The target, a bacterial pyridoxamine 5'-phosphate oxidase N-terminal domain-containing protein: MTDIDALTNKSKKVIDTIEYIDLATITEDGKPWNSPLWFVRDDKYNLYFYSPKYTQHSENIRNNGNGFVVIYDSRAPEGTGFGVYMTVEVKELNTVSEVDEALKWVYKKKKKKRTPQEFLGNSPRRIYKVTPKEAWVNDAELKNGFYLDYRIPIKLT

The starting design, a 63-residue minibinder: GFEDLTEEELEDIIEDSEQFVREYSEMARNGTFPPRQRKMFARMARDAAEHAEEVKEELRKAR

Folding the sequences together gives this model.
Amino acid sequence: MTDIDALTNKSKKVIDTIEYIDLATITEDGKPWNSPLWFVRDDKYNLYFYSPKYTQHSENIRNNGNGFVVIYDSRAPEGTGFGVYMTVEVKELNTVSEVDEALKWVYKKKKKKRTPQEFLGNSPRRIYKVTPKEAWVNDAELKNGFYLDYRIPIKLT
Amino acid sequence: GFEDLTEEELEDIIEDSEQFVREYSEMARNGTFPPRQRKMFARMARDAAEHAEEVKEELRKAR
Repeated sequence: MTDIDALTNKSKKVIDTIEYIDLATITEDGKPWNSPLWFVRDDKYNLYFYSPKYTQHSENIRNNGNGFVVIYDSRAPEGTGFGVYMTVEVKELNTVSEVDEALKWVYKKKKKKRTPQEFLGNSPRRIYKVTPKEAWVNDAELKNGFYLDYRIPIKLT
Repeated sequence: GFEDLTEEELEDIIEDSEQFVREYSEMARNGTFPPRQRKMFARMARDAAEHAEEVKEELRKAR
């Protein structure tokens, strides 16, 4: 039996140390599309990234906000892998209020400052909010003499 | 808003937008990309140039 609280804490550490998500989105004609994206999180484990507004994943998101996120250490030695898996809803932020809130997290460093106008209107960039729905970890442990690789539900909030 | 930014912060935004213009303009001319993608790059470059001009106008107001 796995301790869900311990796995949840381990998942949060992965989210806090790995700098990129792999975001799956769906093209208008129903095909998968994956994008590795630098991200930050807020205190409720929503994720944020920004992109040029006419990238393929930006267009996919505007058409269908359902997605899937994997976060994992691609350099982890074989057999030691641990990943965070989430169904998500992804929204292109389109109001000053939404963007202003996201900027608190995206530009947490004090060296650069941006306003919502940098991600709205004529700006070529947008900010996206990724809201986790269901989350899992995979576990690759030796159990009862067998190597098991399975997904365990967790709650990030 | 722009009115909450210093002149240095506005200049940083202008430089960032102008770098975006240069990068996407180059990609728009790069024949290794499909024509549809090159049109998208050109549109992004035009949008960035318009944004840079908006910020330059705000900088002029601040001076």

The target site comprises Pro52 to Gln56, nearby Glu59, and residues between Lys112 and Arg125, in a largely polar stretch. All structures and binding effects here come from computation, not experiment.

What does E9A/Y24R do to the starting design? It is predicted to weaken binding. Both changes lie in the binder's first helix, but neither design docks reliably, so contacts cannot explain the result. The start remains the working design.

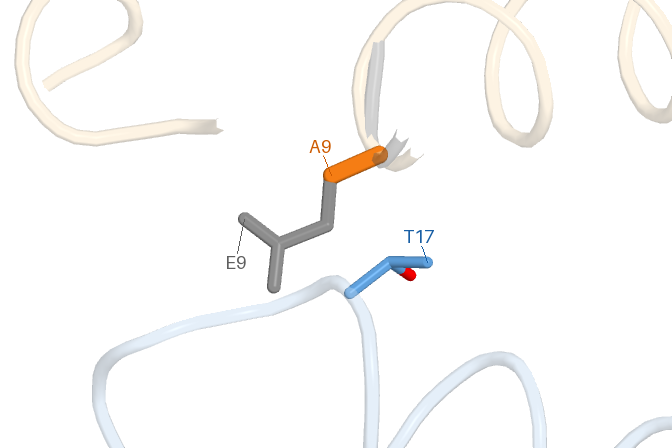
E9A near target Thr17, with the old binder overlaid on the new pose, the old side chain gray, the new one orange and target residues blue. Each close-up shows one of several predicted models, with close polar atoms joined by dashes; only those that persist from model to model count as bonds in the text.

How does H51F, in the second helix, fare? This change is predicted to strengthen binding and is kept. The binder now adopts a defined position, with Phe51 against target Gln117, Asn122, Ser123 and Pro124. A nonpolar ring probably covers this loop surface better than the more polar histidine.

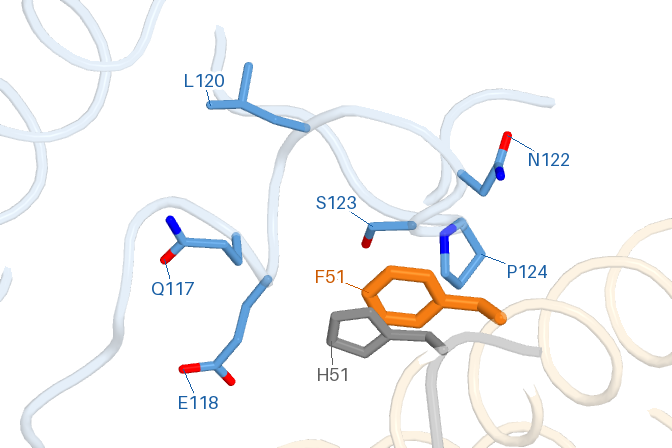
H51F with target Gln117, Glu118, Leu120, Asn122, Ser123 and Pro124.

What follows from M44L, on the same helix? Binding is predicted to strengthen, and this becomes the working design. Leucine retains methionine's contacts with target Pro52 and Tyr54 but gives up Thr55. Binder Asp47 gains packing against target Lys53, while binder Glu54 loses packing against target Asn122. The shorter, branched side chain may seat more snugly.

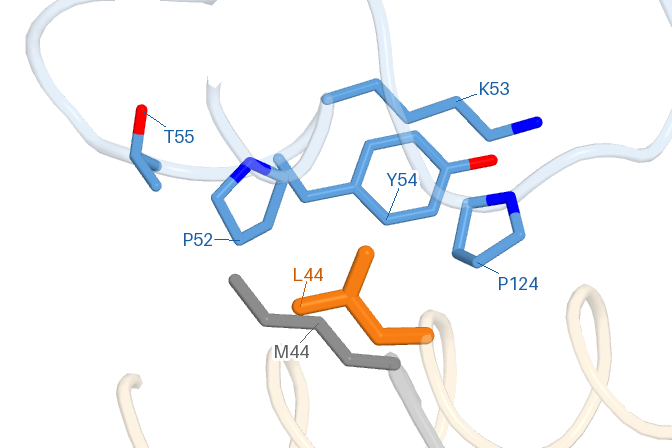
M44L with target Pro52, Lys53, Tyr54, Thr55 and Pro124.

What about R36E/L44Q/D47E? The combination is predicted to weaken binding and is dropped. Binder Gln44 touches target Tyr54 but loses Pro52. Binder Glu47 keeps the salt bridge to target Lys53, but loses the packing there and the hydrogen bond to Tyr54. Position 36 has no lasting contact either way. The losses at either 44 or 47 could be responsible.

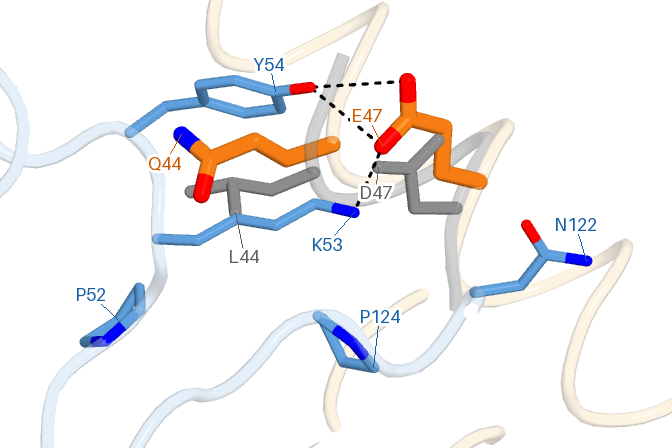
D47E and L44Q with target Pro52, Lys53, Tyr54, Asn122 and Pro124.

Does E9Q/R38Q make a difference? The pair is predicted to strengthen binding, and both carry forward. Binder residue 9 shifts from grazing target Lys113 to grazing Thr115, while residue 38 has no stable partner. Elsewhere, binder Gly1 gains a backbone hydrogen bond to target Gln117, binder Phe51 loses contact with that glutamine, and binder Asp16 gains a salt bridge to target Arg114. The benefit may be indirect.

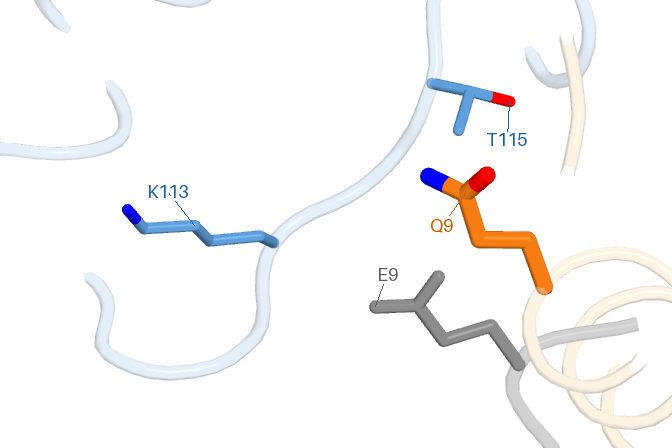
E9Q with target Lys113 and Thr115.

What happens with F20L/A48G, which shrinks a residue on each helix? Predicted binding is about the same, so the working design stands. Binder Leu20 keeps target Arg125 but loses Pro124, and Gly48 only brushes the proline that alanine rested against. New contacts may compensate, including binder Tyr24 with target Pro124 and binder Arg36 with target Gln56.

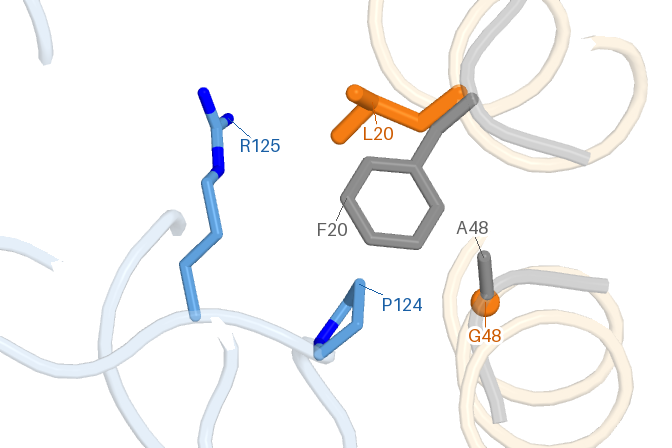
F20L and A48G with target Pro124 and Arg125.

What does F51Y do? It is predicted to weaken binding greatly and is rejected. Binder Phe51 lies against target Asn122 and Ser123, whereas the tyrosine design has no dependable placement. The only addition is a hydroxyl, which may lack room or a hydrogen-bond partner here.

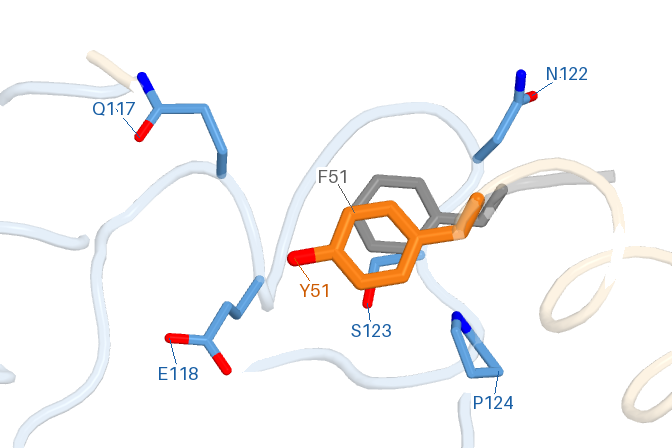
F51Y with target Gln117, Glu118, Asn122, Ser123 and Pro124.

How does Q9V/D16E/L44S compare? Binding is predicted to weaken sharply, and none of these is kept. The binder shifts, its Ser44 only skimming target Pro52 and Tyr54, where leucine packed. Binder Glu16 holds the salt bridge to target Arg114 but loses Arg125, and binder Asp47 loses its hydrogen bond to target Tyr54. New contacts from binder Val9 and Asp12 to target Lys112 apparently cannot compensate.

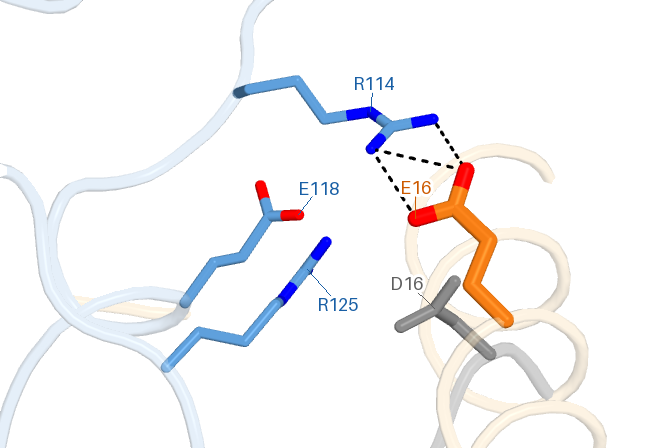
D16E with target Arg114, Glu118 and Arg125.

And F51K? This change is predicted to weaken binding severely, so Phe51 stays. The ring's packing against target Asn122 and Ser123 gives way to uncertain docking. A flexible, charged chain is probably a poor substitute for a flat, nonpolar face.

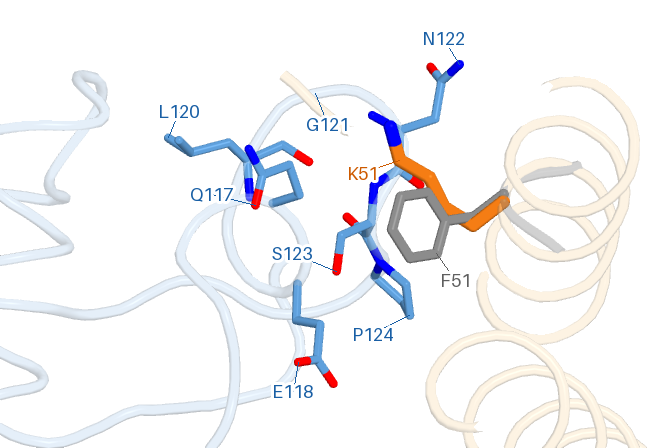
F51K overlaid on the earlier design's pose, with target Gln117, Glu118 and Leu120 through Pro124.

What comes of F20Q/A48V? The pair is predicted to weaken binding greatly and is discarded. Binder Phe20 and Ala48 both rest on target Pro124, with the phenylalanine also reaching Arg125, but the new design finds no clear position. Added polarity at 20, crowding at 48, or both could explain this.

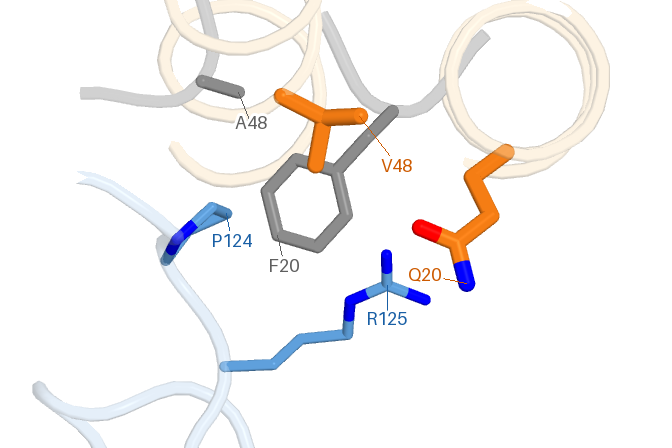
F20Q and A48V with target Pro124 and Arg125.

Where does I13V/F51M/E54K lead? Binding is predicted to weaken substantially, leaving the working design in place. The changes affect binder Ile13's packing against target Glu118, Phe51's against target Asn122 and Ser123, and Glu54's hydrogen bond to that asparagine. Docking becomes unreliable, and the contributions cannot be separated.

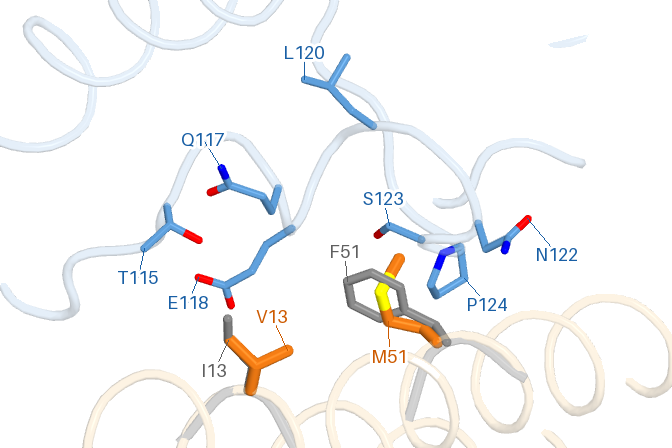
F51M and I13V overlaid on the earlier design's pose, with target Thr115, Gln117, Glu118, Leu120 and Asn122 through Pro124.

What is the effect of S17Q, in the first helix? It is predicted to weaken binding and is not kept. Serine has no persistent target contact, while glutamine grazes target Pro124. Meanwhile binder Phe20 loses that proline, and binder Asp16 loses its salt bridge to target Arg125. The longer side chain seems to disturb its neighbours.

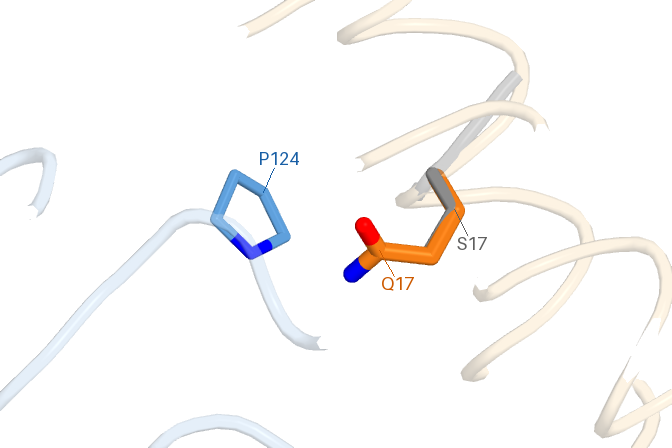
S17Q with target Pro124.

How does F20Y/L44Y/F51Y turn out? This design is predicted to weaken binding greatly and is set aside. The original residues pack against the target around Pro52, Tyr54 and Asn122 to Arg125, but with tyrosines no convincing arrangement emerges. F51Y is very costly alone, so this says little about the other two changes.

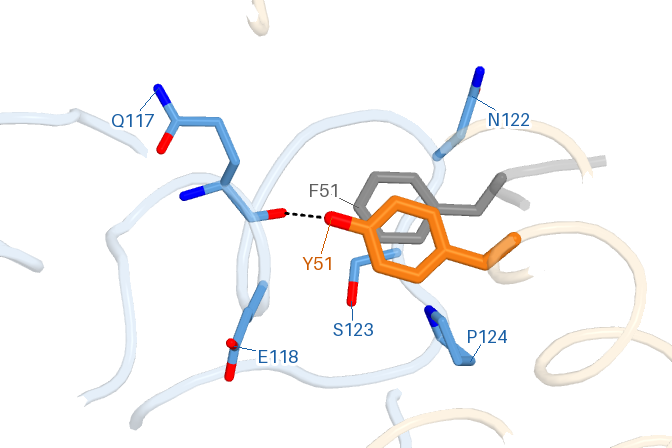
F51Y with target Gln117, Glu118, Asn122, Ser123 and Pro124.

What about D47S, in the second helix? It is predicted to strengthen binding and joins the working design. Aspartate forms a salt bridge with target Lys53 and a hydrogen bond to Tyr54. Serine instead hydrogen-bonds to target Lys53 and the Asn122 backbone and nestles against Pro124, while binder Phe51 regains target Gln117. A small hydroxyl linking both target loops appears to outweigh the charge pair.

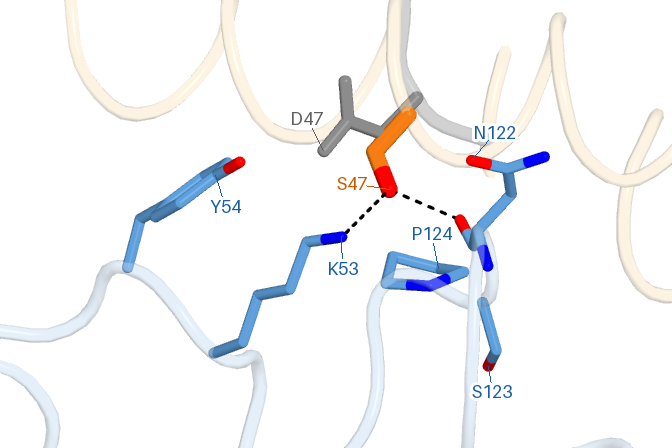
D47S with target Lys53, Tyr54, Asn122, Ser123 and Pro124.

What does Q9N/F20W/F51L bring? Binding is predicted to weaken sharply, and the changes are dropped. The binder sits differently: Leu51 meets target Pro52 and Pro124 instead of phenylalanine's patch, Trp20 leaves target Pro124 and Arg125 for target Trp38 and Tyr50, and Asn9 hydrogen-bonds to target Glu118. The reshaped nonpolar face may no longer fit its former position.

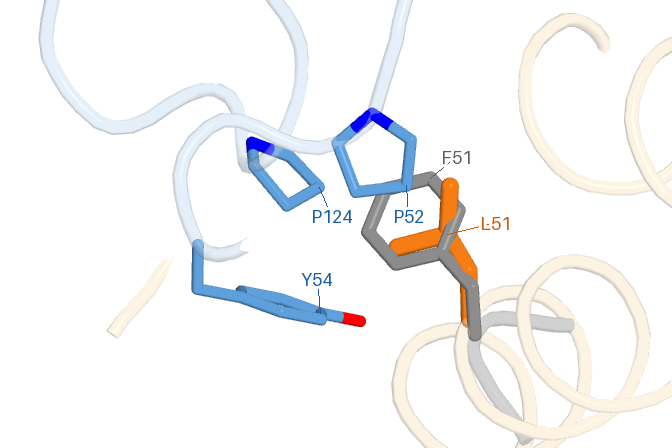
F51L with target Pro52, Tyr54 and Pro124, the old binder overlaid on the new pose.

How does R36K/F41N/E50T fare? These second-helix changes are predicted to strengthen binding, and all are kept. Where binder Arg36 only grazes target Gln56, Lys36 hydrogen-bonds to it and forms a salt bridge with target Glu59, replacing binder Arg43's. Binder residue 41 still has no regular partner, and residue 50 still touches target Asn122. Binder Asp12, Phe20 and Met40 gain contacts with target Lys112, Pro52 and Thr55, respectively. The lysine plausibly contributes, but is not tested alone.

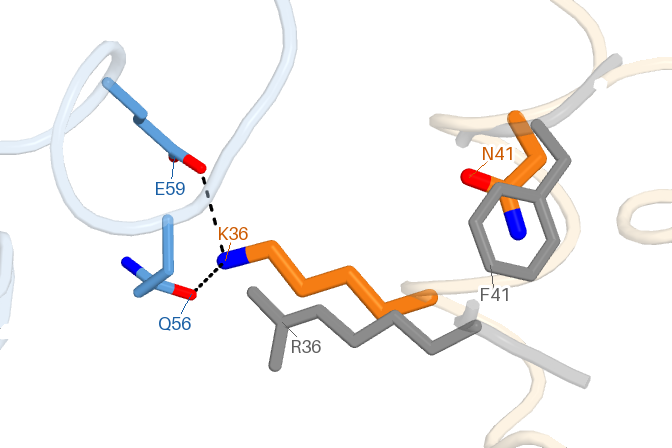
R36K and F41N with target Gln56 and Glu59.

Does M40D matter? Predicted binding hardly moves, and Met40 stays. Methionine lies against target Tyr54, Thr55 and Glu59. Aspartate keeps Tyr54 but sits near the like charge of Glu59, and binder Lys36 loses its hydrogen bond to target Gln56. The contacts do not explain why this is tolerated.

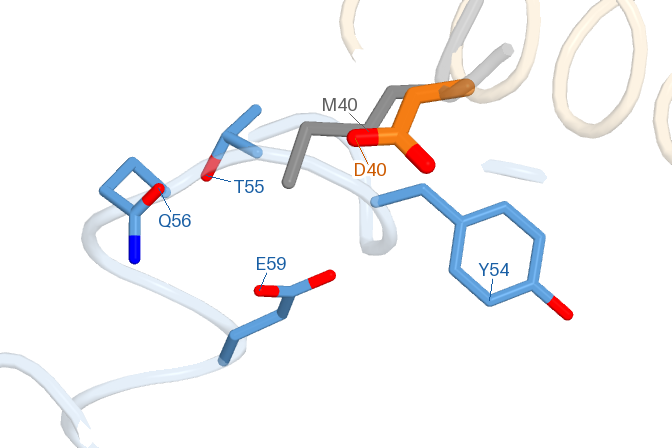
M40D with target Tyr54, Thr55, Gln56 and Glu59.

What happens with Q9E/D16V/M40F? It is predicted to weaken binding greatly and is rejected. The binder no longer settles into a clear position. Its Gln9 has no consistent contact to lose, but Val16 cannot make aspartate's salt bridges to target Arg114 and Arg125, and Phe40 puts a rigid ring where methionine meets target Tyr54. The lost salt bridges are a plausible, unproven cause.

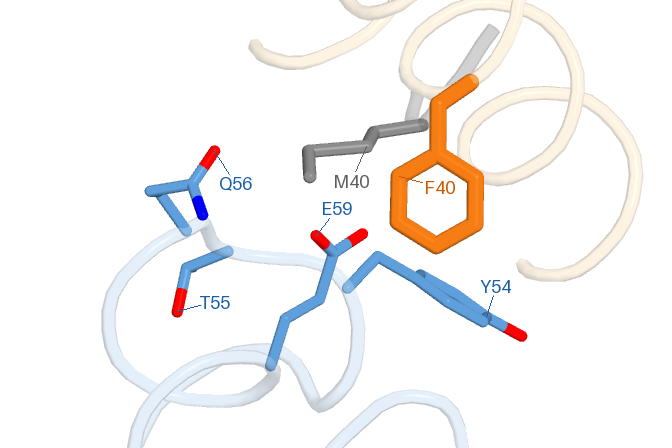
M40F with target Tyr54, Thr55, Gln56 and Glu59.

The best design carries E9Q/R36K/R38Q/F41N/M44L/D47S/E50T/H51F. Its interface is modelled with confidence, and it is predicted to bind far more strongly than the start.

Its sequence: GFEDLTEEQLEDIIEDSEQFVREYSEMARNGTFPPKQQKMNARLARSAATFAEEVKEELRKAR

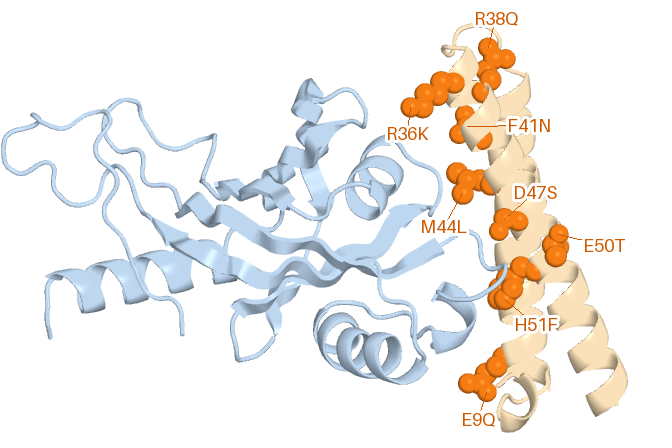
The final complex, with the target pale blue, the binder pale orange and side chains that differ from the start as orange spheres.

The predictions favor a closely fitted, largely nonpolar centre. Binder position 51 prefers phenylalanine against target Gln117, Glu118, Asn122 and Ser123. Position 44 favors leucine against target Pro52 and Tyr54, and position 47 a small serine linking target Lys53 to the Asn122 backbone. Single changes support each of these choices. Binder Phe20 and Ala48 cover target Pro124, though leucine and glycine together are tolerated.

Around that centre, the predictions favor complementary charges, on less direct evidence: binder Asp12 with target Lys112, binder Asp16 with target Arg114 and Arg125, and binder Lys36 with target Glu59. They argue against tyrosine or lysine at binder position 51 and glutamine at 17. Polar replacements at 20 or 44, valine at 48 and replacing Asp16 also look risky, although these appear only alongside other changes.